Student: The target is a DUF982 domain-containing protein from Mesorhizobium.

Target sequence: MTTDTFSEVVFVEDAPFGVRSVGSVMDAIEFLEEWPVERRGGLHMDASEKCCAAYDGRCPVEVARKAFASWARRIGIYACAPPSAPLLEDGDNTRIVKFADA

Starting minibinder: PLSPEEQADADEFFALAREFLAENPEFDLGWSDAEYREMLRERFLPSYLAQRRAGRLAGMSEEEIRDAVRRRLGILIKVLYRKQQRRRAAAQ

None of these binders has been made or assayed; all structures and binding effects are predictions.

The first mutant changes binder alanine 50 to tyrosine, lysine 83 to asparagine and arginine 87 to valine. Ala50 grazes target Met45, Lys83 rests on target Glu30 and pairs with Glu34, and Arg87 has no steady partner. What happens?

Tutor: Predicted affinity decreases sharply, and no reliable bound arrangement emerges. Removing two positive charges may weaken attraction to this acidic site, though the replacements cannot be judged separately.

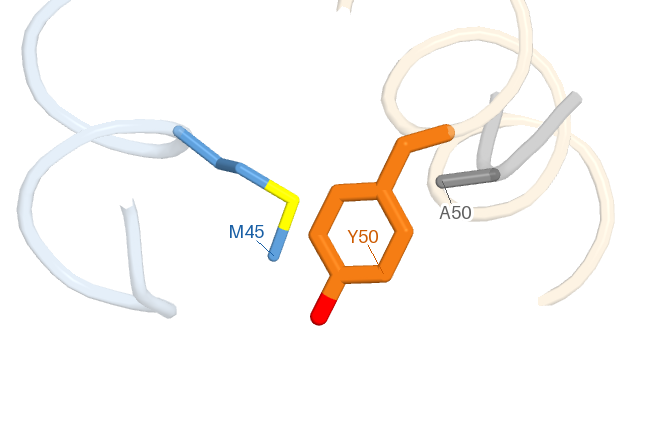
Alanine 50 to tyrosine beside target Met45, with the old side chain gray, the new orange and target residues blue. Only one of the repeated predictions is pictured each time, with dashes for its possible hydrogen bonds; the description keeps to bonds found in a majority of the models.

Student: What about proline 46 to threonine with arginine 82 to tyrosine? Pro46 lies against target Val37. Arg82 hydrogen-bonds to the backbone of target Met26 and forms salt bridges with Asp27 and Glu30.

Tutor: This is a much poorer predicted binder, with uncertain placement. Tyrosine cannot form those salt bridges, which may contribute.

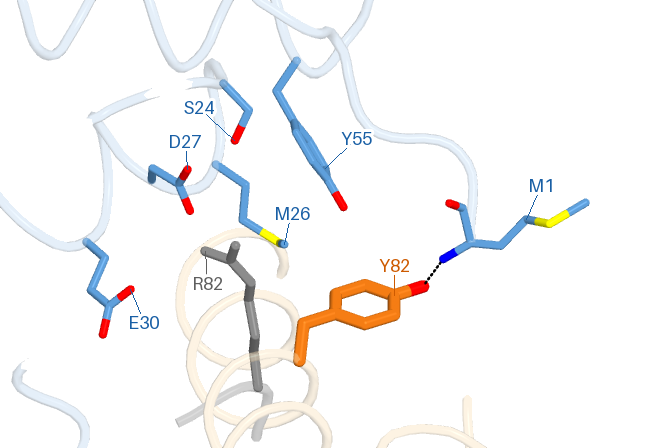
Arginine 82 to tyrosine near target Met26, Asp27 and Glu30.

Student: And isoleucine 75 to tyrosine with arginine 82 to aspartate? Ile75 nestles among target Ile29, Cys52 and Tyr55.

Tutor: Predicted affinity decreases. The binder shifts, with Tyr75 leaving target Ile29 and hydrogen-bonding to Asp56 and Arg58. Asp82 hydrogen-bonds to target Tyr55, but both salt bridges there disappear, probably outweighing the gains.

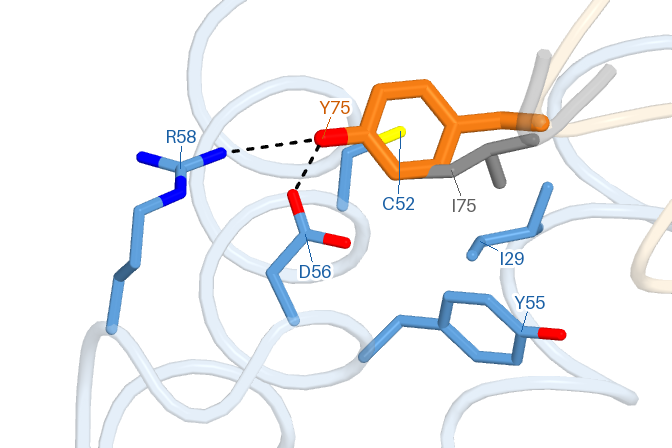
Isoleucine 75 to tyrosine among target Ile29, Cys52, Tyr55, Asp56 and Arg58.

Student: Next come glutamate 42 to isoleucine, arginine 71 to leucine and arginine 86 to glutamine. Glu42 has no lasting contact, Arg71 sits near the like-charged target Arg58, and Arg86 pairs with target Glu30.

Tutor: They are expected to hurt badly, leaving no dependable complex. Any relief from repulsion seems smaller than the attraction lost.

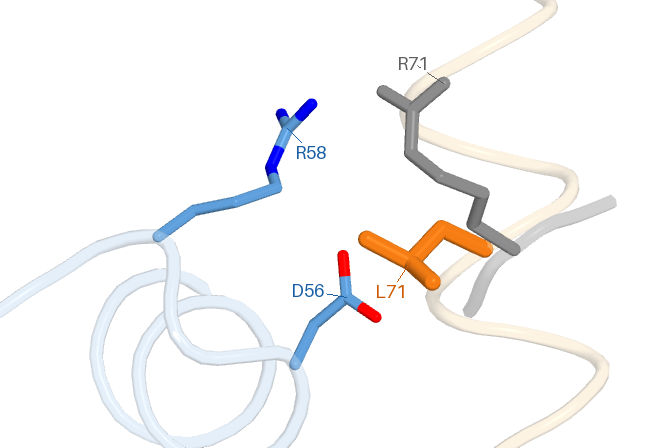
Arginine 71 to leucine near target Asp56 and Arg58.

Student: Suppose we change arginine 71 to glutamine, near target Arg58, and isoleucine 75 to methionine, on the target's hydrophobic patch around Cys52?

Tutor: Predicted affinity falls steeply, and the binder's position is unresolved. Flexible methionine may fit less snugly than branched isoleucine, or the missing arginine may matter.

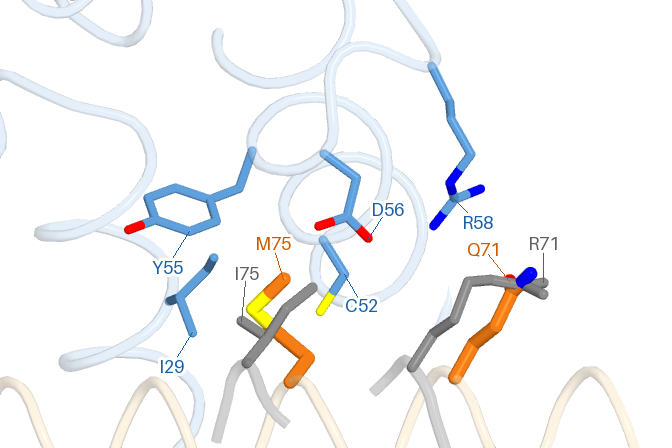
Isoleucine 75 to methionine and arginine 71 to glutamine near target Ile29, Cys52, Tyr55 and Arg58.

Student: How about arginine 71 to valine, again near target Arg58, with arginine 87 to tyrosine, which has no partner to lose?

Tutor: That gives a far poorer predicted binder. Val71 only brushes target Asp56 and Arg58, and Tyr87 stays unengaged. Arg71 may be useful because it can reach toward that aspartate.

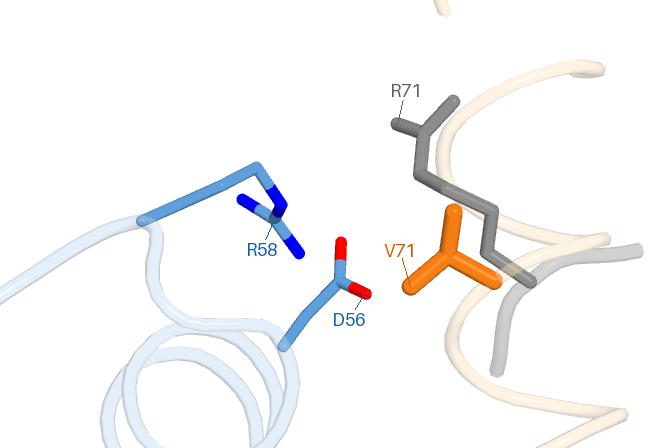
Arginine 71 to valine beside target Asp56 and Arg58.

Student: What of serine 47 to aspartate, methionine 60 to lysine and leucine 80 to tyrosine? Ser47 skims target Arg40; the others make no steady contact.

Tutor: Predicted affinity increases, so this mutant becomes the current lead. Asp47 forms a salt bridge with target Arg40, despite approaching the negative Glu33. That pairing plausibly helps, since Lys60 and Tyr80 find no steady partners, but its effect is not isolated.

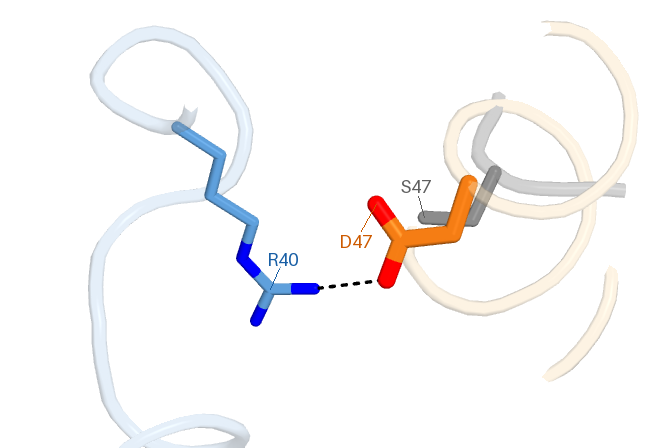
Serine 47 to aspartate beside target Arg40.

Student: On that lead, what about arginine 43 to proline and proline 46 to phenylalanine? Both old residues touch target Val37, and Arg43 hydrogen-bonds to the target backbone at Glu33 and Trp35.

Tutor: The pair is expected to hurt greatly. Phe46 still meets target Val37, but Pro43 loses the hydrogen bonds and may distort the binder's second helix. The lead's salt bridge from Arg71 to target Asp56 also goes.

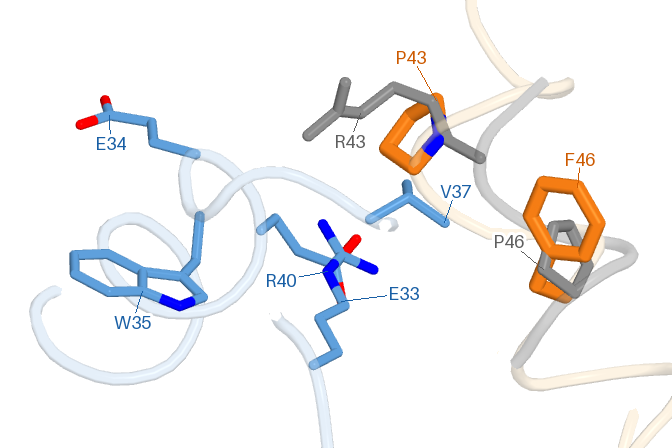
Arginine 43 to proline and proline 46 to phenylalanine near target Glu33, Trp35, Val37 and Arg40.

Student: And proline 46 to tyrosine with arginine 72 to leucine? Pro46 contacts target Val37, while Arg72 lightly touches target Ser48, Glu49 and Cys52.

Tutor: Predicted affinity drops sharply. Tyr46 keeps target Val37 and Leu72 grazes target Cys52, so the contacts explain little. Every mutant replacing Pro46 fares badly, perhaps because it shapes the helix.

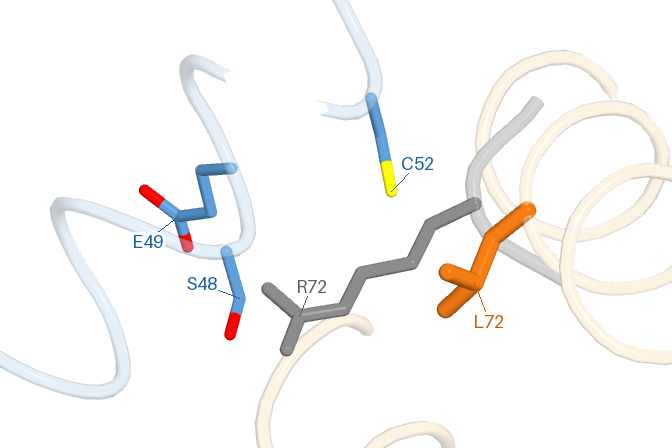
Arginine 72 to leucine near target Ser48, Glu49 and Cys52.

Student: Consider tryptophan 31 to tyrosine, glutamate 63 to aspartate and isoleucine 77 to methionine. None consistently touches the target.

Tutor: The result is a much poorer predicted binder. The new residues also lack contacts. Lys78 leaves target Tyr55 and Lys83 settles against target Glu34, which hardly explains so large a loss.

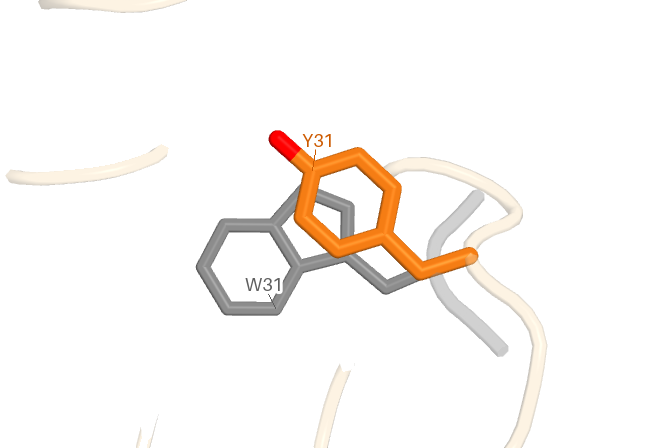
Tryptophan 31 to tyrosine, with no target residue close enough to draw.

Student: What about alanine 15 to glutamate, tryptophan 31 to tyrosine and tyrosine 48 to threonine, all without steady target contacts?

Tutor: Predicted affinity decreases. None gains a partner, while Arg71 loses its bridge to target Asp56 and Ile75 loses target Ile29, suggesting an indirect effect through the binder's fold.

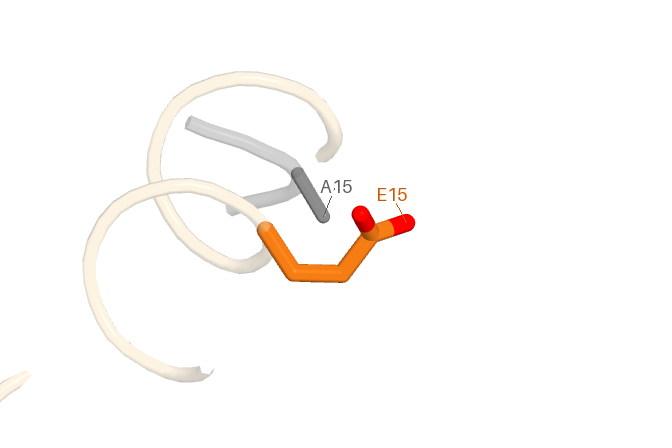
Alanine 15 to glutamate, with no target residue nearby.

Student: And alanine 17 to leucine with tyrosine 48 to threonine? Neither engages the target.

Tutor: These are expected to help, and both join the current lead. They remain unengaged, but Asp47 is no longer close to the like-charged target Glu33. Altered packing within the binder might be responsible.

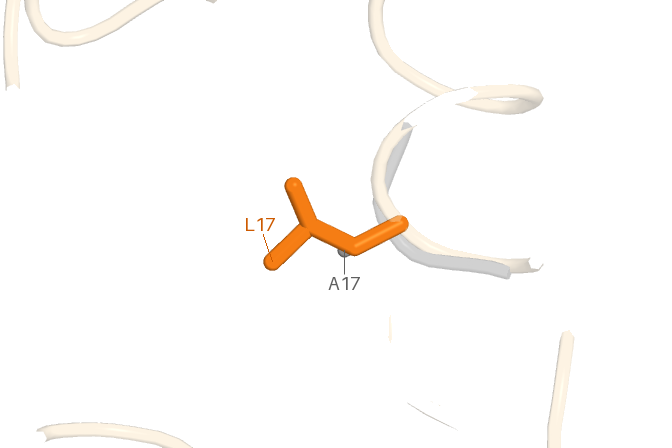
Alanine 17 to leucine, with no target residue in view.

Student: Next are glutamate 12 to valine and tryptophan 31 to tyrosine, neither with a regular target partner.

Tutor: This is a better predicted binder and becomes the current lead. Neither new residue makes a steady contact, but Ala54 and Arg56 now lie against target Met45, and Arg56 pairs with target Glu49. That may outweigh Arg43 leaving target Val37 and Gln51 leaving target Glu49. Tyr31 also appears in two poorer mutants, so the accompanying replacements evidently matter.

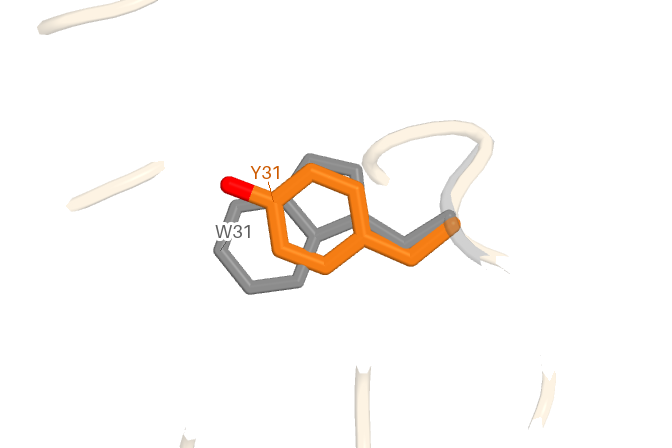
Tryptophan 31 to tyrosine, with no target residue within drawing range.

Student: What about alanine 34 to glutamate, alanine 58 to glutamate and valine 79 to arginine? Only Val79 has steady contacts, with target Ile29, Glu30 and Glu33.

Tutor: Predicted affinity decreases greatly, with no convincing bound arrangement. Arginine may be too bulky for valine's place, and the added glutamates could repel the acidic target.

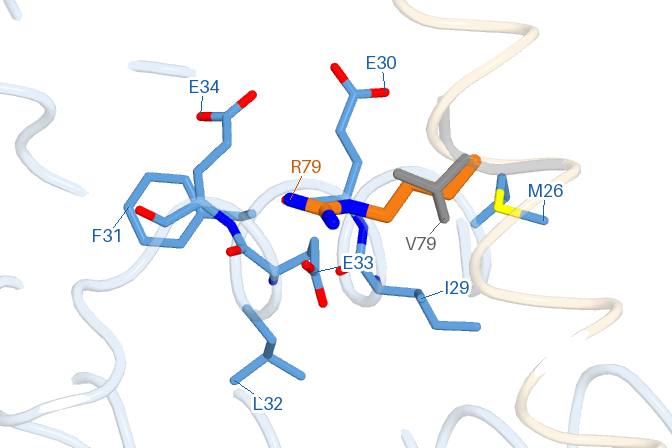
Valine 79 to arginine, laid onto the earlier design's pose, near target Ile29, Glu30 and Glu33.

Student: How do arginine 43 to lysine and arginine 71 to lysine fare? Arg43 holds the backbone and side chain of target Glu33; Arg71 pairs with target Asp56 and leans on Arg58.

Tutor: They are expected to hurt. Lys43 scarcely reaches target Glu33, Lys71 loses its salt bridge, and the Ala54 and Arg56 contacts vanish. Charge alone seems insufficient without arginine's reach and broader hydrogen bonding.

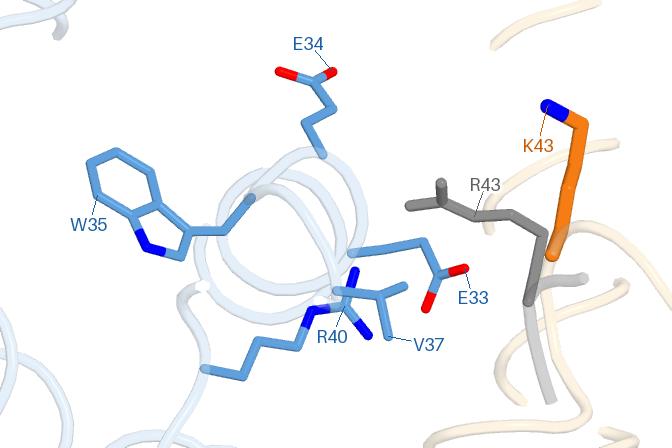
Arginine 43 to lysine near target Glu33, Val37 and Arg40.

Student: And aspartate 47 to leucine, alanine 50 to lysine and arginine 86 to lysine? Asp47 pairs with target Arg40, Ala50 grazes target Met45, and Arg86 pairs with target Glu30.

Tutor: Predicted affinity falls far below the current lead's. Lys86 keeps its bridge and Lys50 still grazes target Met45. Leu47 trades its bridge for contact with that methionine, which Gln51, Ala54 and Arg56 all lose. Those losses probably contribute.

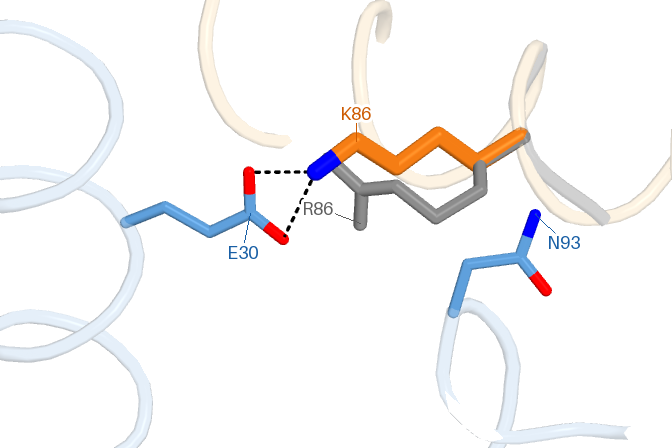
Arginine 86 to lysine near target Glu30 and Asn93, with the old binder laid onto the new pose.

Student: Which design is best overall?

Tutor: The current lead, a far better predicted binder than the start, carries Val12, Leu17, Tyr31, Asp47, Thr48, Lys60 and Tyr80.

Its sequence: PLSPEEQADADVFFALLREFLAENPEFDLGYSDAEYREMLRERFLPDTLAQRRAGRLAGKSEEEIRDAVRRRLGILIKVYYRKQQRRRAAAQ

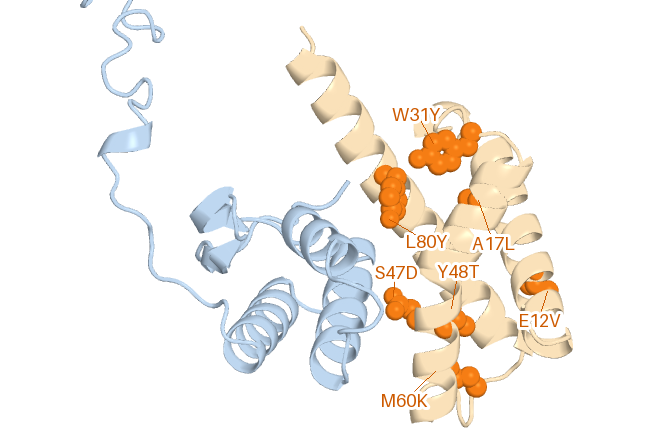
The final complex, with the target pale blue, the binder pale orange and side chains that differ from the start as orange spheres.

Student: What does this target want from a binder?

Tutor: The predictions favor hydrophobic contacts bordered by matching charges. On the binder's third helix, compact, branched Ile75 and Val79 cover the target's Ile29, Cys52 and Tyr55 patch. Positive Arg82, Lys83 and Arg86 meet target Asp27, Glu30 and Glu34, while Arg71 reaches target Asp56. In the final model, Tyr80 also hydrogen-bonds to target Glu33.

Along the second helix and following loop, they favor Arg43 at target Glu33, Pro46 at target Val37, acidic Asp47 at target Arg40, and Gln51, Ala54 and Arg56 around target Met45, with Arg56 also bridging to target Glu49.

They argue against stripping interface charges, exchanging Arg43 and Arg71 for lysine, replacing Pro46, or putting longer side chains at 75 and 79. Positions outside the interface also seem to matter. Because every mutant combines replacements, each single-position preference remains an inference.